Side-chain changes in a minibinder against flagellar protein FliT

The site on FliT, a flagellar protein from Burkholderiaceae, posed the problem of covering a largely helical surface where charged groups, most of them acidic, lay among polar and hydrophobic side chains. Such groups are well solvated, and a binder must compensate for the water it displaces.

Target sequence: MTWTDDQLADYETALETIGNVIAIASRDITEEREKSRPDVRRIDELLELQKRLSGERRSLRIDDDAAVQKAIAAYGQIVRSSELAR

Starting binder, 92 residues: SDREIIDEYVEEFERALAEVERRLADPAEFRRAGTGAFISLQAARAVRRRLARGATASYLRAVIRKLRRNNPGSDLYAEVIDVLERLARRLE

Predicted starting complex, target first:
């Protein structure tokens, strides 16, 4: 065992945050598909984003602190920005 | 046992977290909340999942420190912090 509870708390926060970005993308895809003239390019981009994020979530390692902190910071801003736009 | 102790606090934790979510659903509160409050929301949701699997006092105290650091001068997470502090003391 080579990790601390501080690392664990951040790792679990990062996983939760990535999951929320995936959920936001799913909502955005649904809303776009409900438009009278859906933007197919945007839907495809959101689907690709979900694929990349799912892979990132599966591969994130607790001891890769740089990746963990980057996920919290970068994706946390996306979550907040998405919530403010609503 | 630790499991039994944790189970005593789960409902109270859920209520405290639900109150945070209710406050952040208010547009005025949402607009005043900084990035730290939303990072903290993800951390608190992760705690919810962790309590189901088992938590240590040390893990809970790590989360409490992060909630305080990310929300200076705000009472948004005060009830969440209070529940987790009491639970951590019971697990020590």
């Amino acid at each position: 065992m080579t990790w601390t509870d501080d690392q664990l708390a951040d790792y679990e926060t990062a996983l939760e945050t990535i999951g929320n970005v995936i959920a936001i993308a799913s909502r955005d895809i649904t809303e776009e598909r409900e438009k009278s003239r859906p933007d197919v390019r945007r839907i495809d981009e959101l689907l690709e984003l979900q694929k990349r994020l799912s892979g990132e979530r599966r591969s994130l390692r607790i001891d890769d602190d740089a990746a963990v902190q980057k996920a919290i910071a970068a994706y946390g801003q996306i979550v907040r920005s998405s919530e403010l736009a609503r | 046992s630790d499991r039994e102790i944790i189970d005593e606090y789960v409902e109270e934790f859920e209520r405290a977290l639900a109150e945070v979510e209710r406050r952040l659903a208010d547009p005025a509160e949402f607009r005043r909340a900084g990035t730290g409050a939303f990072i903290s929301l993800q951390a608190a949701r992760a705690v919810r999942r962790r309590l189901a699997r088992g938590a240590t006092a040390s893990y809970l105290r790590a989360v409490i420190r992060k909630l305080r650091r990310n929300n200076p001068g705000s009472d948004l997470y005060a009830e969440v912090i209070d529940v987790l502090e009491r639970l951590a003391r019971r697990l020590e």

All structures and binding outcomes here were predicted, and none was measured. Each trial changed the running best, initially the starting binder, and was compared with it.

Trial 1 made the change A46->R in binder helix 3, where alanine rested against target E12. The change was computed to be strongly unfavorable. No reliable bound arrangement emerged, suggesting that arginine was too bulky here despite the nearby acid.

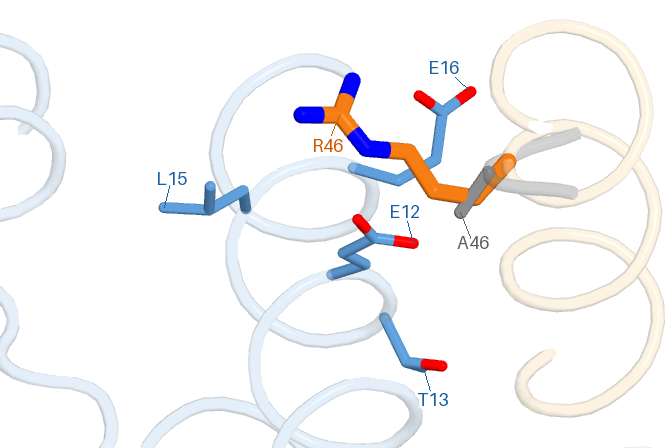
Binder A46->R with target E12, T13, L15 and E16, showing the old side chain in gray, the new one in orange and target residues in blue. These views use one predicted model apiece and draw its polar contacts as dashes; some don't hold up in repeat predictions, and the text doesn't count them.

Trial 2 combined Q42->A in helix 3 with S58->E in helix 4, replacing hydrogen-bond partners of target N20 and D5, respectively. The pair was computed to be neutral and was not kept. Alanine lay against target E16 and T17, and glutamate against D5, so packing may have offset the lost bonds.

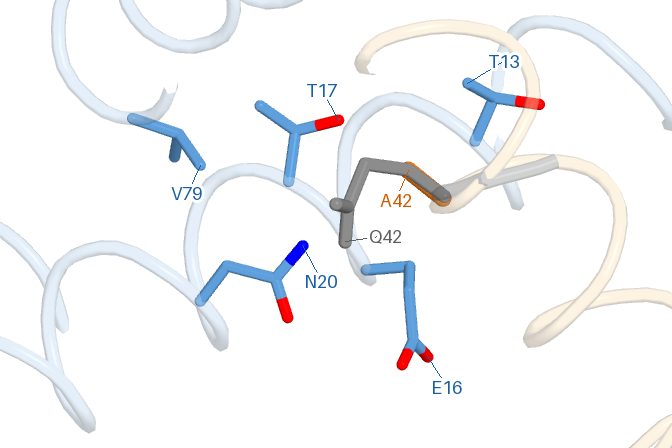
Binder Q42->A with target T13, E16, T17 and N20.

Trial 3 introduced A62->H in helix 4, where alanine contacted target D5 and D6. Predicted binding was about the same, and alanine stayed. Histidine hydrogen-bonded to target D6 and D10, but binder S58 lost its bond to target D5, possibly cancelling the gain.

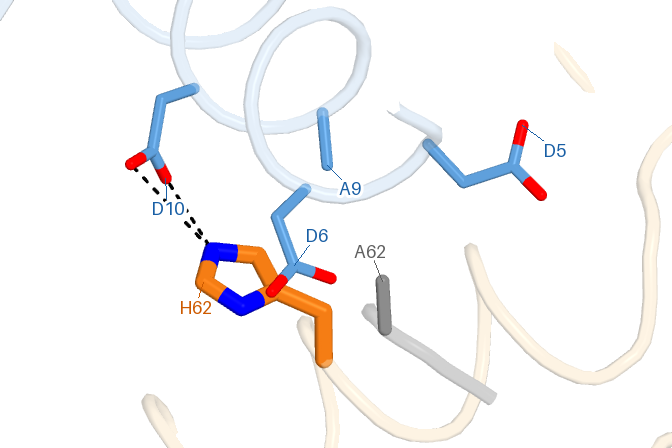
Binder A62->H with target D5, D6, A9 and D10.

Trial 4 tested N70->L at a helix 4 position with no persistent target contact. Computed to be neutral, it was set aside. Leucine found no lasting partner either, probably because it lay outside the interface.

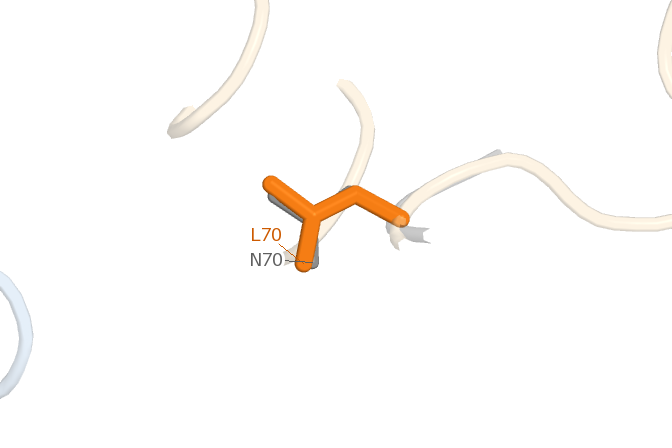
Binder N70->L, with no target residue near enough to draw.

In trial 5, R65->L replaced a helix 4 arginine that formed a salt bridge with target D6. The computed effect was negligible, and the running best stood. Leucine made no stable contact, which suggested that this bridge was dispensable.

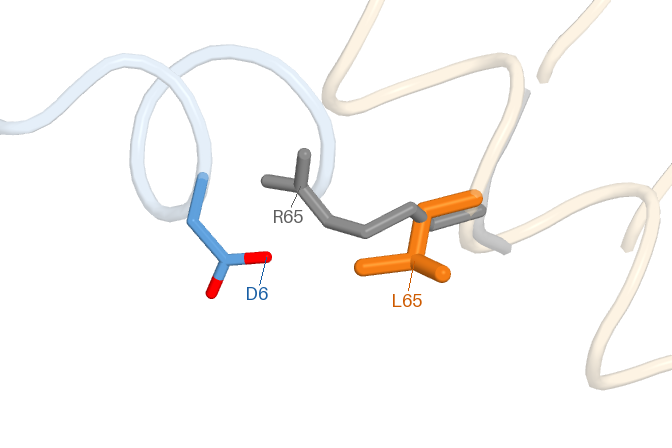
Binder R65->L with target D6.

Trial 6 made the change T56->K in a binder loop, where threonine only grazed target D5. It was computed to be favorable and became the running best. Lysine also only grazed D5, so the contacts did not explain the gain, although longer-range attraction to the acidic surface was plausible.

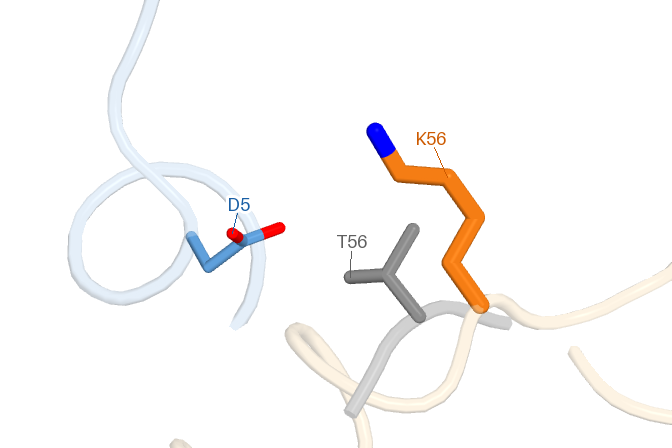
Binder T56->K with target D5.

Trial 7 paired Y59->L and K66->H in helix 4. Tyrosine had rested on target L8 and A9, while lysine contacted target D6 and A9 and formed a salt bridge with D10. The pair was computed to be strongly unfavorable and was dropped. Leucine retained the tyrosine's partners, but histidine merely brushed D10. Losing a long, charged side chain was a likely cause, though neither change was isolated.

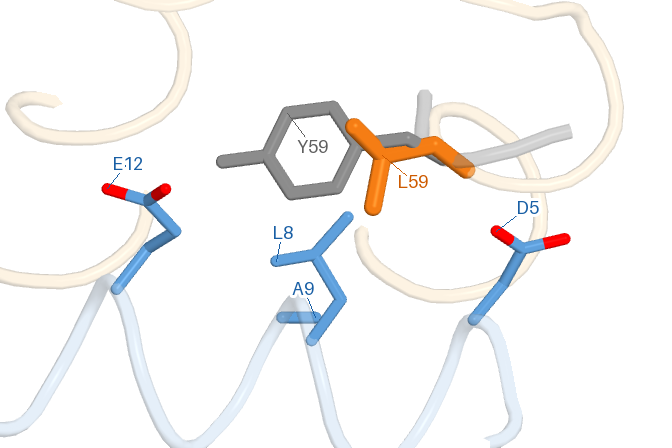
Binder Y59->L with target D5, L8, A9 and E12.

Trial 8 replaced the same residues, with the same initial contacts, through Y59->F and K66->N. This combination was computed to be unfavorable and was discarded. Phenylalanine still met target L8 and A9, whereas asparagine scarcely reached A9 and D10, and binder R45 lost a salt bridge to target E83. The missing charge at position 66 again offered an explanation, without excluding a role for the tyrosine.

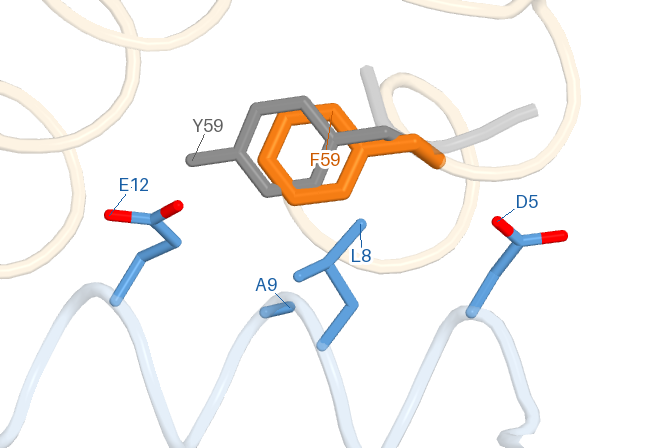
Binder Y59->F with target D5, L8, A9 and E12.

Trial 9 applied S58->E alone, replacing the serine that hydrogen-bonded to target D5. Modelled binding hardly moved, and serine was retained. Glutamate lay against D5 without that bond, suggesting a tolerant position.

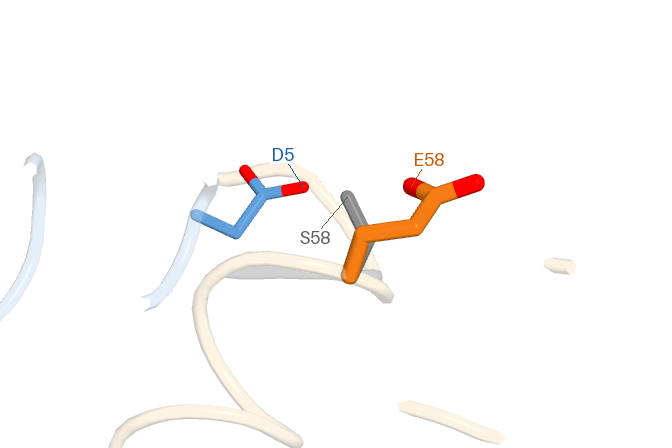
Binder S58->E with target D5.

In trial 10, Q42->T replaced the glutamine that contacted target T17 and hydrogen-bonded to N20. The result was computed to be unfavorable, so glutamine stayed. Threonine touched target T13, E16 and T17 without bonding to N20, and binder R49 lost its bonds to target E12. Because alanine had been tolerated in trial 2, albeit alongside another change, the branched shape of threonine, which suits helices poorly, may have mattered more than the N20 bond.

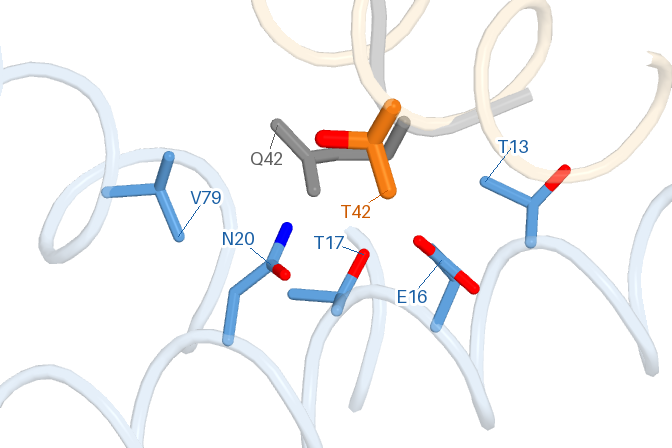
Binder Q42->T with target T13, E16, T17 and N20.

Trial 11 combined F30->S in helix 2 with R53->K in helix 3. Phenylalanine had leaned on target R80 and L84, and arginine had paired with target E12. Together the changes were computed to be neutral, and neither was kept. Serine made only glancing contact and lysine none that lasted. New packing elsewhere, including binder F38 against target E83, may have compensated.

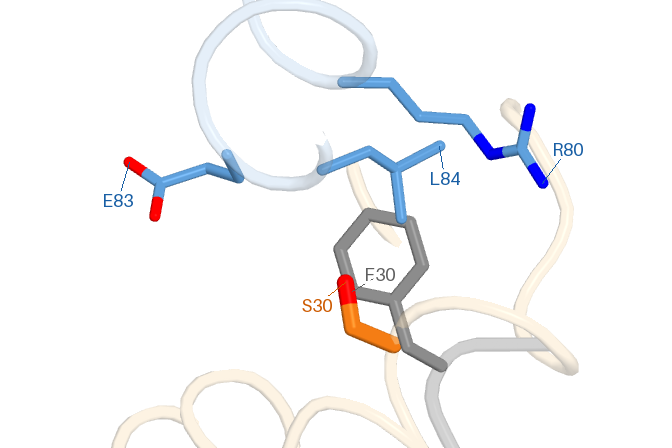
Binder F30->S with target R80, E83 and L84.

Trial 12 tested A62->I at the alanine adjoining target D5 and D6. Computed to be unfavorable, it was not adopted. Isoleucine kept both neighbors and binder K56 gained a salt bridge to target D5, but binder K66 lost packing against target D6, and binder R49 its bonds to target E12. Since histidine had been tolerated, a branched hydrophobic group beside two acids was a likelier problem than size alone.

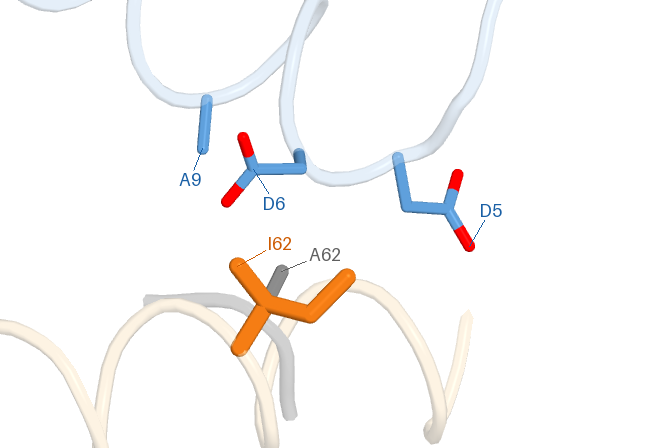
Binder A62->I with target D5, D6 and A9.

Trial 13 introduced F30->R at the phenylalanine lying against target R80 and L84. This change was computed to be favorable and joined K56 in the running best. Arginine rested on target E83 and hydrogen-bonded to the backbone of target E83 and R86. Its reach and hydrogen-bond donors probably suited this end of the target helix, a combination that neither phenylalanine nor serine offered.

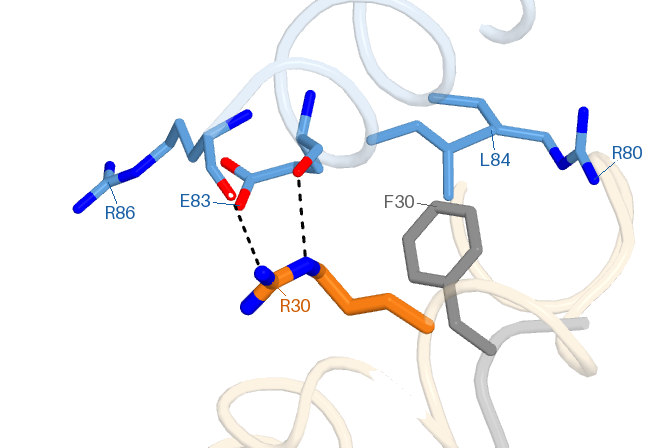
Binder F30->R with target R80, E83, L84 and R86.

Trial 14 applied S58->E to the new running best, in which serine still hydrogen-bonded to target D5. Once more it was computed to be neutral and was left out. Simple contact with D5 replaced the bond, apparently at little cost.

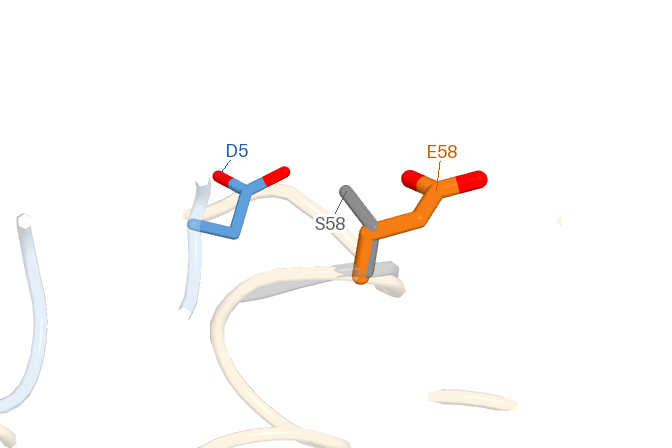
Binder S58->E with target D5.

Trial 15 combined K56->N and K66->H, replacing lysines that formed salt bridges with target D5 and with target D6 and D10, respectively. The outcome was computed to be strongly unfavorable, and both lysines stayed. Asparagine only skimmed D5, and histidine D10. Shorter, largely uncharged side chains probably left these acids poorly matched, although the cost could not be divided between the changes.

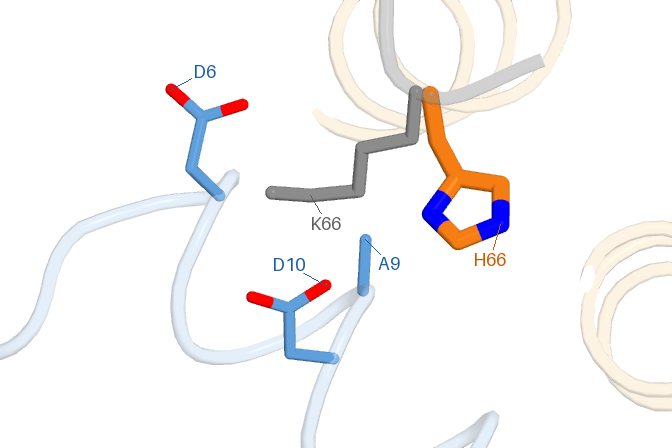
Binder K66->H with target D6, A9 and D10.

In trial 16, K56->I alone replaced the loop lysine paired with target D5. It was computed to be unfavorable and was rejected. Isoleucine made marginal contact with D5, and binder T35 lost its hydrogen bond to target Q77. Together with trial 6, this pointed to a benefit from positive charge at position 56.

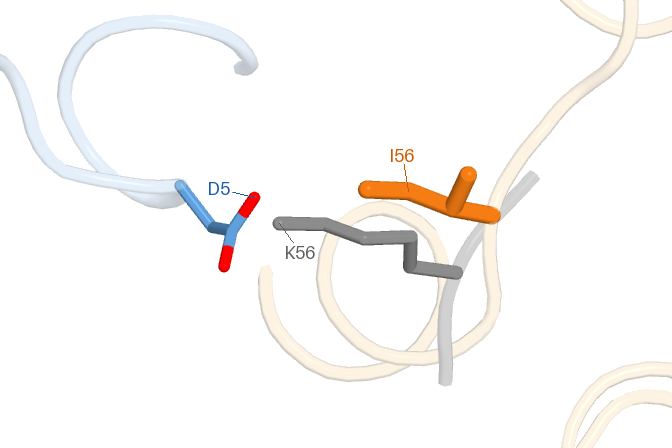
Binder K56->I with target D5.

Trial 17 paired F38->Y in helix 3 with K66->R. Phenylalanine had contacted target V79, R80 and E83, while lysine lay along target D6, A9 and D10 and bridged both acids. The pair was computed to be favorable and became the running best. Both new residues preserved those contacts, and arginine added a hydrogen bond to the backbone of target D6. That bond may have helped, but neither change could be credited separately.

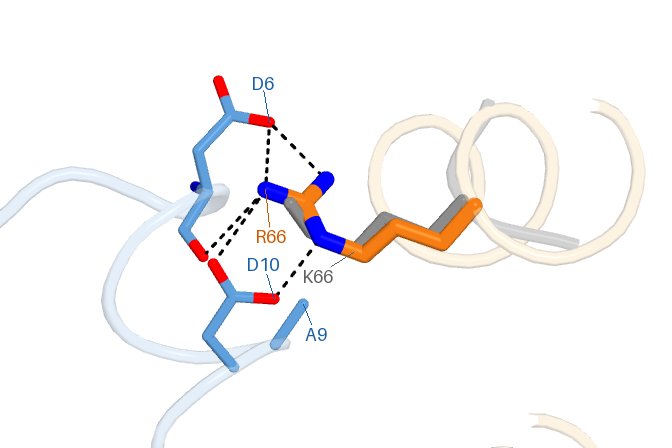
Binder K66->R with target D6, A9 and D10.

The best design overall came from trial 17 and carried F30->R, F38->Y, T56->K and K66->R. Its binding was computed to be far more favorable than that of the starting binder, with a confidently predicted interface.

Final sequence: SDREIIDEYVEEFERALAEVERRLADPAERRRAGTGAYISLQAARAVRRRLARGAKASYLRAVIRRLRRNNPGSDLYAEVIDVLERLARRLE

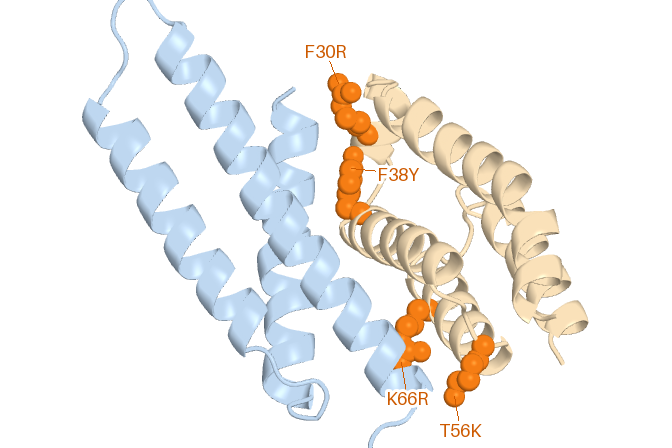
The final complex, with the target pale blue, the binder pale orange and side chains that differ from the start as orange spheres.

Overall, the predictions favored long, positively charged binder side chains at particular sites: lysine at 56 near target D5, arginine or lysine at 66 across target D6 and D10, and arginine at 30 reaching the backbone of target E83. Aromatic residues at binder positions 38 and 59 covered the target patches at V79 and R80 and at L8 and A9, respectively. Binder Q42 bonded to target N20, and binder R49, never varied, paired with target E12 and E16. Binder positions 53, 58, 65 and 70 tolerated the changes tried. The predictions disfavored arginine in place of the small alanine at 46, threonine at 42, isoleucine at 62, and every design that gave up the positive charge at 56 or 66.